Side-chain changes in a nanobody against a Rap1a immunity protein

The target is a Rap1a immunity protein domain-containing protein from Variovorax, possibly just one domain of it. Its site combines helical surface with a loop and presents hydrophobic, polar and charged side chains.

Target sequence: MPRFHRMFGLLLALAMVSGAAQANTNGNELLAWLGGANQERADALRYIDGVVDGIAVGSQTAGKETVCLPAGVNLGQIADLVAQDIRRTPATRHLDAYVLIYASLVNTWPCKPSN

Starting nanobody (VHH): QVQLVESGGSLVQPGGSLRLSCAASGRTSDIFVMGWFRQAPGKEREFVAAIALELDIINYADSAKGRFTLSRDNTKNTVYLQMNSLKPDDTAVYYCAAFTLNREDPDELFKGYWGQGTQVTVSS

Structure prediction before any mutation:
């Protein structure tokens, strides 16, 4: 249940399911979501899925692929990887979560050899 | 492999402005993130601002929003921190940091490089 003080705001804006706040989510907030209850974890997985889709669209638009996911990689595996990487690098947890997701994926599954 | 040289730290009056610079050299094409951290006496080092270079995405700490602006030159080897409306609480050593993707150690996503720091003092 949302707080009663903000209930009508939440009822009016189903799209307000923190859309703007989701765009500004940082690594600390993503970790908290992933470790939370069923709804929080589901929200985090949906966010990560959207970021993965955005990376694919961006690559197609730019005509340059940087992340090459192997066949059979699923969203749960990606979420586990991302959470682990963010946990291990405290100095960068304040960055936007999608920057950190991209870093994890491009480091783990690059499309081209590193220099 | 990456060397960072900061400059621009100075003594300024409250309300004043200052521009810090950080020039990167070495294997600069490997840098994923560049930015600024600061450490006041007796406090832990804290994040100020950073840019994810390939993505051109800038993040600011709450204490910096609206007063500080992170930018870079066209070579992407130098970042700047324009600090406006300076307060005594901004007094600290400011460190430039660069983070490269760490493909050699699977237990860490980034390898971090740090400059020697530049002193900013806000006092009348």
């Amino acid at each position: 249940m949302p707080r009663f003080h903000r209930m009508f705001g939440l009822l009016l804006a189903l799209a307000m399911v923190s859309g703007a706040a989701q765009a500004n989510t940082n690594g600390n907030e993503l970790l908290a979501w992933l470790g939370g209850a069923n709804q929080e974890r589901a929200d985090a997985l949906r966010y990560i899925d959207g970021v993965v889709d955005g990376i694919a669209v961006g690559s197609q638009t730019a005509g340059k692929e940087t992340v090459c996911l192997p066949a059979g990689v699923n969203l749960g595996q990606i979420a586990d990887l991302v959470a682990q990487d963010i946990r291990r690098t405290p100095a960068t947890r304040h960055l936007d979560a999608y920057v950190l997701i991209y870093a994890s994926l491009v480091n783990t599954w690059p499309c081209k050899p590193s220099n | 492999q990456v060397q960072l040289v900061e400059s621009g730290g100075s003594l300024v009056q409250p309300g004043g402005s200052l521009r810090l610079s950080c020039a990167a050299s070495g294997r600069t094409s490997d840098i994923f993130v560049m930015g600024w951290f600061r450490q006041a006496p007796g406090k832990e080092r804290e994040f100020v601002a950073a840019i994810a270079l390939e993505l051109d995405i800038i993040n600011y700490a709450d204490s910096a929003k609206g007063r500080f602006t992170l930018s870079r030159d066209n070579t992407k080897n130098t970042v700047y921190l324009q600090m406006n409306s300076l307060k005594p609480d901004d007094t600290a050593v400011y460190y430039c940091a660069a983070f490269t993707l760490n493909r050699e150690d699977p237990d860490e996503l980034f390898k971090g490089y740090w400059g020697q720091g530049t002193q900013v003092t806000v006092s009348s």

Residues are numbered sequentially along each chain, not by an antibody scheme, and all mutations are in the nanobody. The structures and effects described here come from computation, not experiment. Each design is built on, and compared with, the best design so far.

1. Ala52Leu + Arg103Thr is expected to be a much weaker binder than the starting nanobody. Originally, Ala52 in CDR2 grazes target Val99, and Arg103 in CDR3 lies at the edge of target Val106 and Asn107. The mutant cannot be placed reliably. Leucine may crowd the interface, but either mutation could be responsible.

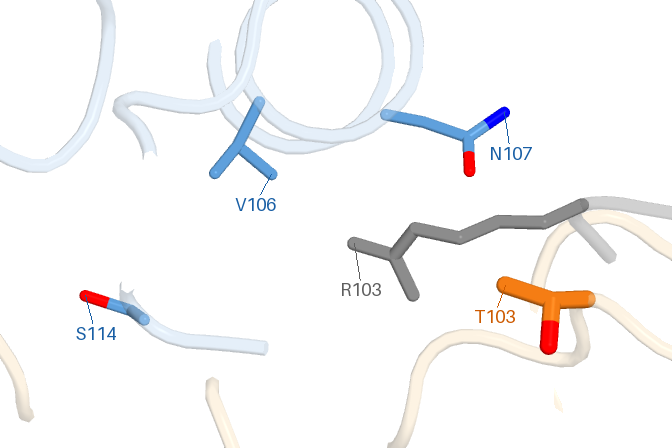
Arg103Thr near target Val106 and Asn107, with the old side chain gray, the new one orange and target residues blue. The close-ups each come from a single predicted structure, whose polar contacts are dashed; the text follows the consensus of the predictions, so the two can differ.

2. Pro106Arg performs about the same in silico and is not kept. This CDR3 position retains its backbone hydrogen bond to target Arg88, while arginine adds a salt bridge to target Asp85 and a hydrogen bond to target Thr108. The cost of desolvating a charge and giving up proline's rigidity may offset these bonds.

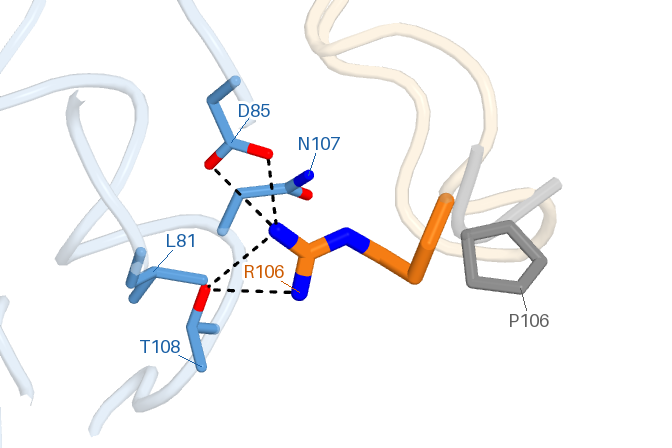
Pro106Arg with target Asp85 and Thr108.

3. Arg27Leu + Leu55Ile is computed to be unfavorable. Position 27 in CDR1 has no lasting target contact with either side chain. In CDR2, Leu55 rests against target Val99 and Tyr102, whereas isoleucine reaches only Tyr102. Binder Phe32 also loses Val99, so poorer coverage of this hydrophobic patch is a plausible cause.

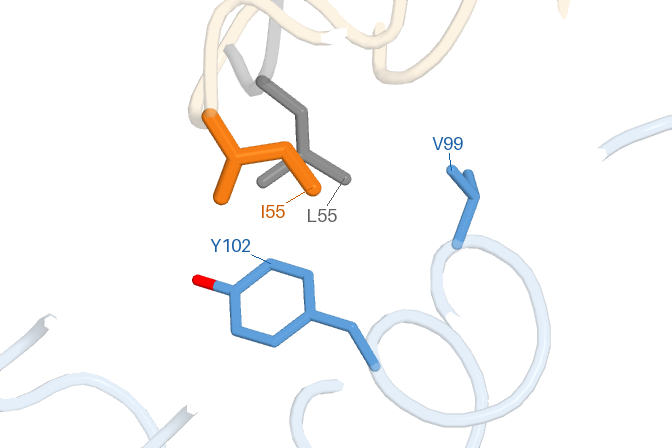
Leu55Ile beside target Val99 and Tyr102.

4. Leu55Phe + Pro106Arg outperforms the starting nanobody in silico and becomes the best design so far. Phe55 keeps leucine's contacts with target Val99 and Tyr102, although binder Glu54 loses Tyr102. Arg106 again bonds to target Asp85, Arg88 and Thr108. Since arginine alone makes little difference, the gain probably depends on phenylalanine, whose broad ring suits an aromatic neighbor.

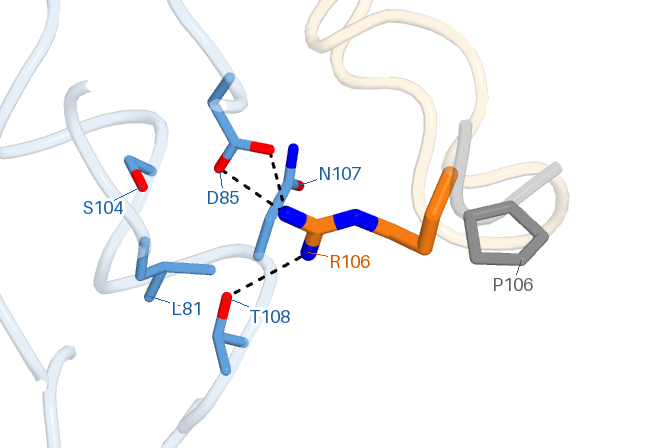
Pro106Arg among target Leu81, Asp85 and Thr108.

5. Ile57Leu + Phe110Gln is predicted to destabilize the complex severely. Beforehand, Ile57 in CDR2 touches target Tyr98, and Phe110 in CDR3 nestles among target Thr89, Thr92, Leu100 and Ala103. No dependable binding arrangement emerges afterward. Replacing that ring with a polar amide is the likelier cause, though the mutations are not separated.

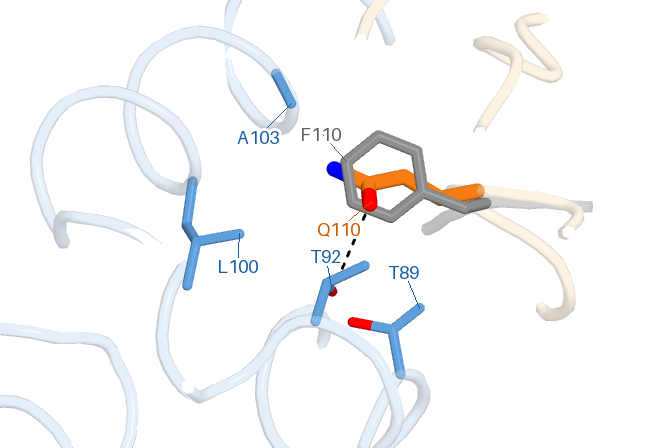
Phe110Gln with target Thr89, Thr92, Leu100 and Ala103.

6. For Phe110Tyr, the predicted effect is strongly negative. Tyrosine meets the same target residues as phenylalanine, but nearby binder Leu101 loses target Asn107, and binder Leu109 loses target Ala103 and its backbone hydrogen bond to target Thr89. Polar contacts gained elsewhere do not compensate. The pocket seems to accommodate the added hydroxyl poorly.

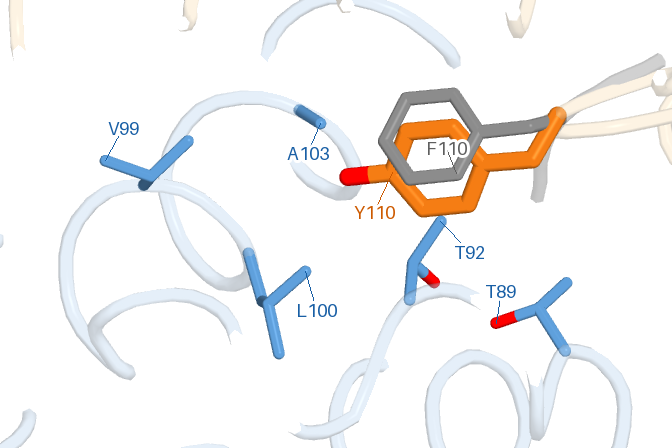
Phe110Tyr surrounded by target Thr89, Thr92, Leu100 and Ala103.

7. Ile57Arg + Phe99Met underperforms in silico. Position 57 trades packing against target Tyr98 for a salt bridge with target Asp96. In CDR3, Phe99 covers target Ala91 and Thr92, while methionine retains only Thr92. The new charge pair may not repay the lost nonpolar contact.

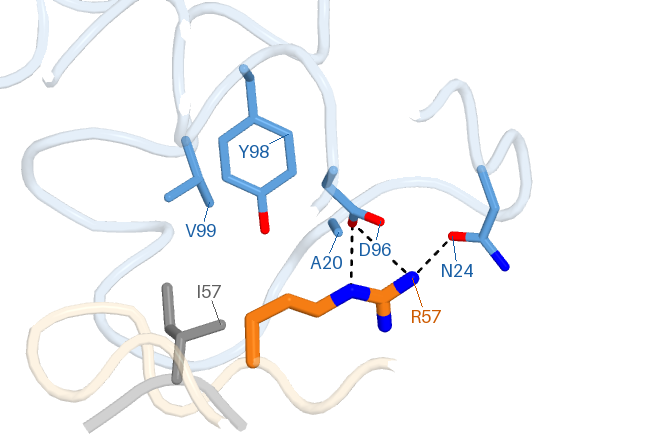
Ile57Arg near target Asp96 and Tyr98.

8. Phe32Ile + Leu109Gln is expected to be a far weaker binder. Phe32 in CDR1 had spanned target Val99, Tyr102 and Ala103, and Leu109 in CDR3 had lain against target Asp85, Thr89, Ala103 and Ser104. The mutant's placement is uncertain. Shrinking one hydrophobic side chain and making another polar could each undermine the interface.

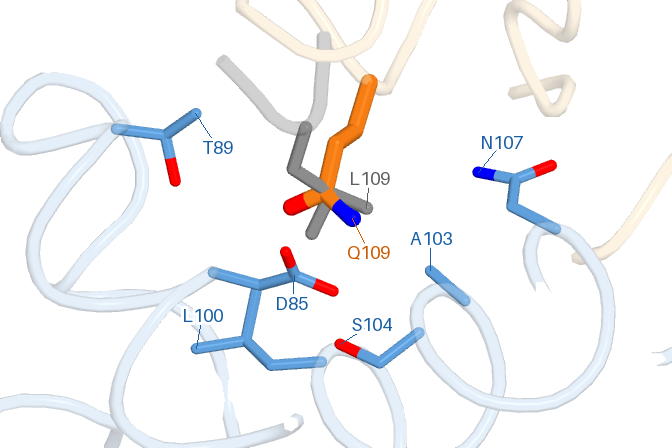
Leu109Gln with target Asp85, Thr89, Ala103 and Ser104.

9. Leu101Thr is computed to be highly unfavorable. Leucine at this CDR3 position leans on target Ala103 and Asn107; with threonine, the model finds no convincing complex. The shorter, more polar side chain presumably cannot cover the same stretch of helix.

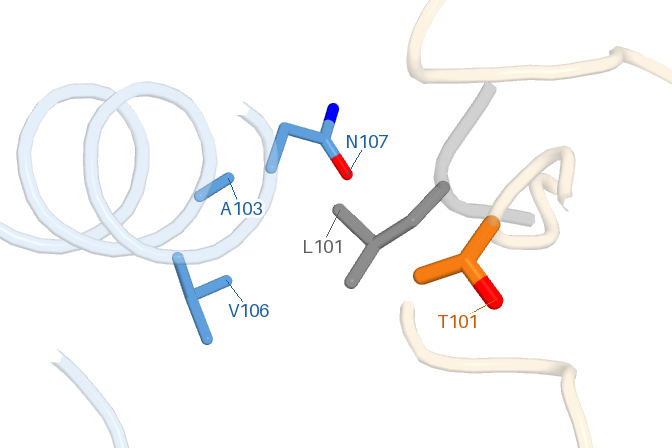
Leu101Thr overlaid on the earlier design's pose, beside target Ala103 and Asn107.

10. Asn59Ile has a negative predicted effect. Asn59 in CDR2 contacts target His94 and Leu95 and hydrogen-bonds to both the backbone and side chain of target Asp96. Isoleucine touches Leu95 and Asp96 but cannot supply those bonds, which suggests that the amide matters more here than hydrophobic bulk.

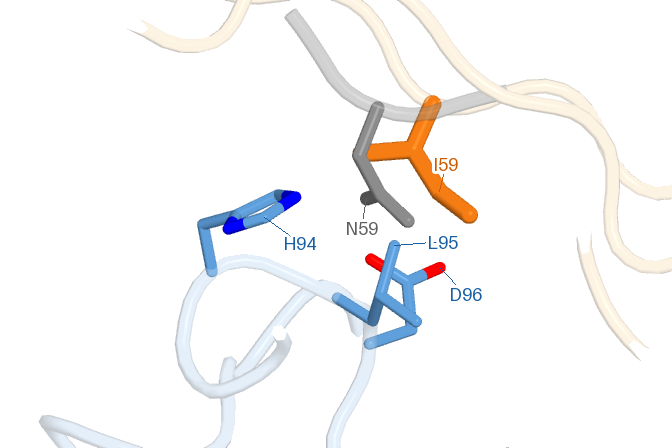
Asn59Ile against target His94, Leu95 and Asp96.

11. Ile57Leu + Asn59Lys is predicted to destabilize the complex. Leu57 preserves the contact with target Tyr98. Lys59 forms a salt bridge with target Asp96 and a hydrogen bond to the backbone of target Asn24, but gives up asparagine's hold on target His94, Leu95 and the Asp96 backbone. Complementary charge appears to be an inadequate substitute for that close fit.

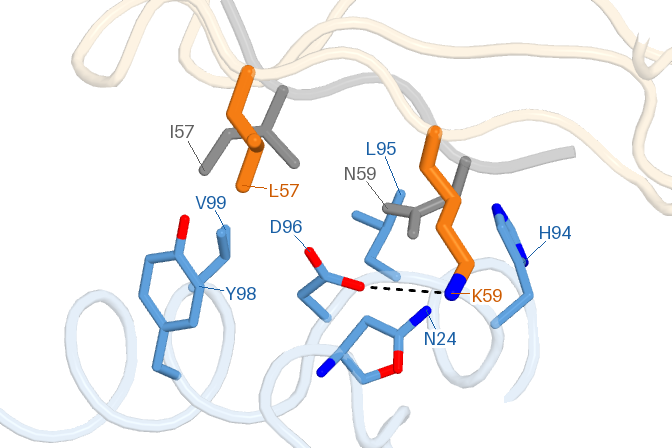
Ile57Leu + Asn59Lys with target Asn24, Asp96 and Tyr98.

12. Phe55His + Leu109Glu underperforms by a wide margin in silico and yields no trustworthy placement. Histidine makes the ring facing target Val99 and Tyr102 more polar. Glutamate puts a negative charge where leucine had contacted the target's acidic Asp85, so repulsion may contribute. The two effects cannot be disentangled.

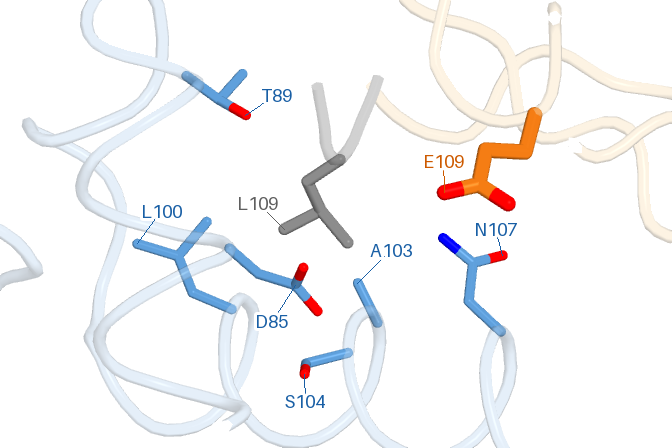
Leu109Glu overlaid on the earlier design's pose, near target Asp85, Thr89 and Ala103.

13. Val33Ile is expected to be a stronger binder and is carried forward. Both side chains at this CDR1 position contact target Leu95. Binder Ile57 gains target Val99, while binder Asn59 and Leu109 shed some contacts. The extra carbon may fill space beside Leu95, but the contacts alone do not explain the improvement.

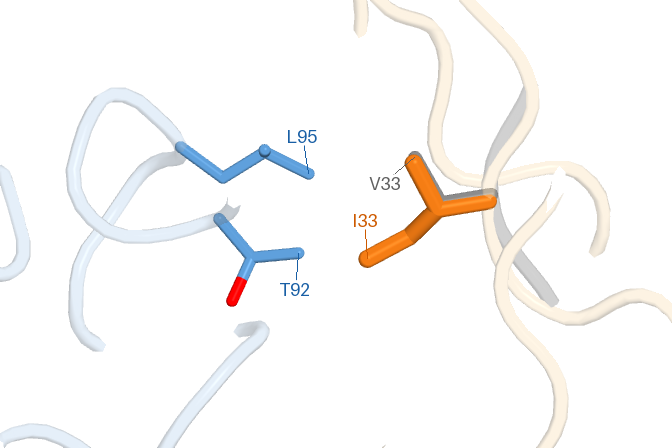
Val33Ile beside target Thr92 and Leu95.

14. Phe32Trp + Ile57Ser is computed to be favorable, and both mutations are kept. Trp32 retains target Tyr102 and Ala103 and reaches Val106 in place of Val99. Ser57 exchanges packing against target Tyr98 and Val99 for a hydrogen bond to target Asp96. Binder Phe55 picks up Tyr98, and binder Asn59 bonds to the backbone of target His94. A larger ring on the helix and a small donor by the loop look complementary, though neither can be credited alone.

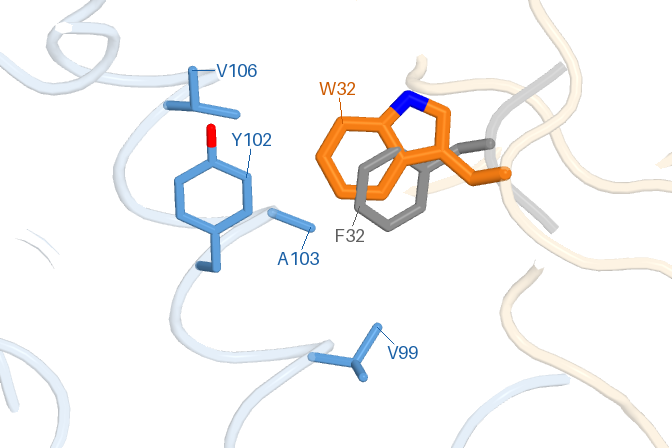
Phe32Trp with target Val99, Tyr102, Ala103 and Val106.

15. The predicted effect of Ser57Trp is sharply negative. Tryptophan contacts target Tyr98 but forfeits serine's hydrogen bond to target Asp96. Binder Ile33, Phe37 and Ala50 lose target Thr92, Ala91 and Leu95, respectively, suggesting that the bulky ring disturbs the fit along the target loop.

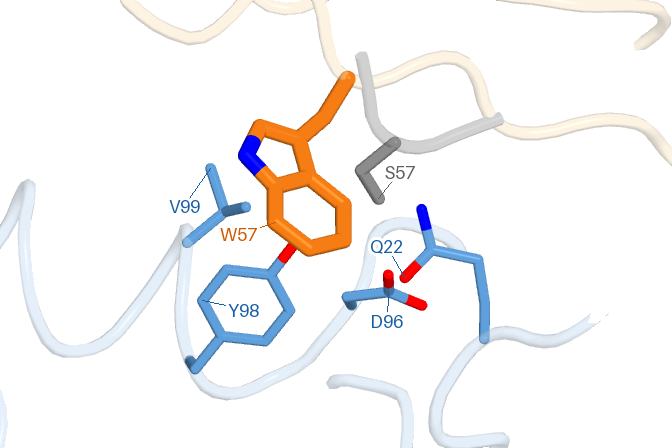
Ser57Trp near target Asp96 and Tyr98.

16. Ser57Phe + Asn59Gly is predicted to destabilize the complex greatly, leaving its geometry uncertain. The pair removes the serine and asparagine side chains that hydrogen-bond to target Asp96. Losing these partners, perhaps with crowding from the ring, probably accounts for the result.

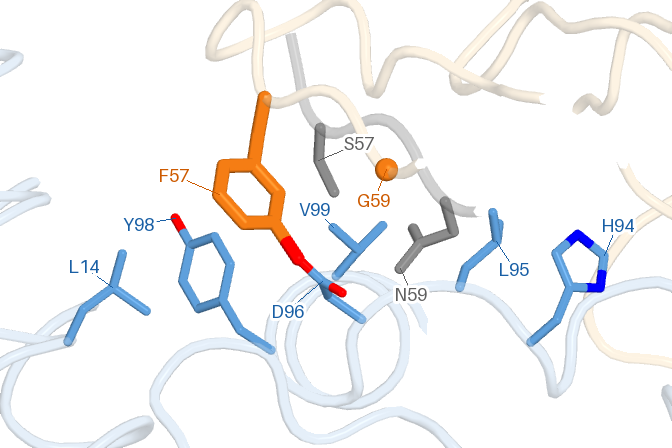
Ser57Phe + Asn59Gly with target His94, Leu95, Asp96 and Tyr98.

The best overall is design 14, which carries Phe32Trp + Val33Ile + Leu55Phe + Ile57Ser + Pro106Arg. It far outperforms the starting nanobody in silico, and its interface is predicted with confidence.

Final sequence: QVQLVESGGSLVQPGGSLRLSCAASGRTSDIWIMGWFRQAPGKEREFVAAIALEFDSINYADSAKGRFTLSRDNTKNTVYLQMNSLKPDDTAVYYCAAFTLNREDRDELFKGYWGQGTQVTVSS

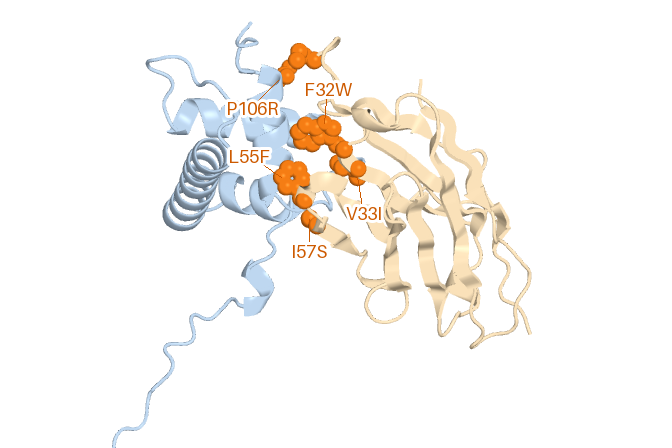
The whole final complex, with the target pale blue, the nanobody pale orange and side chains that differ from the start as orange spheres.

The predictions favor hydrophobic coverage of the target helix from Tyr98 to Asn107, using large aromatics at binder positions 32 and 55 and leucine at 101. Binder Leu109 and Phe110 extend this coverage toward target Asp85, Thr89 and Thr92, while binder Ile33 and Phe99 rest against the target loop around Ala91 to Leu95. At target Asp96, the preferred partners are compact, neutral hydrogen-bonding residues, binder Ser57 and Asn59. Binder Arg106 pairs with target Asp85 but offers little predicted gain by itself.

The clearest changes to avoid are threonine at binder position 101, tyrosine at 110, tryptophan at 57 and isoleucine at 59. Polar residues at 109 also appear unfavorable, though they are tested only alongside other mutations. Overall, the predictions favor preserving nonpolar packing and the hydrogen bonds to Asp96 over adding salt bridges.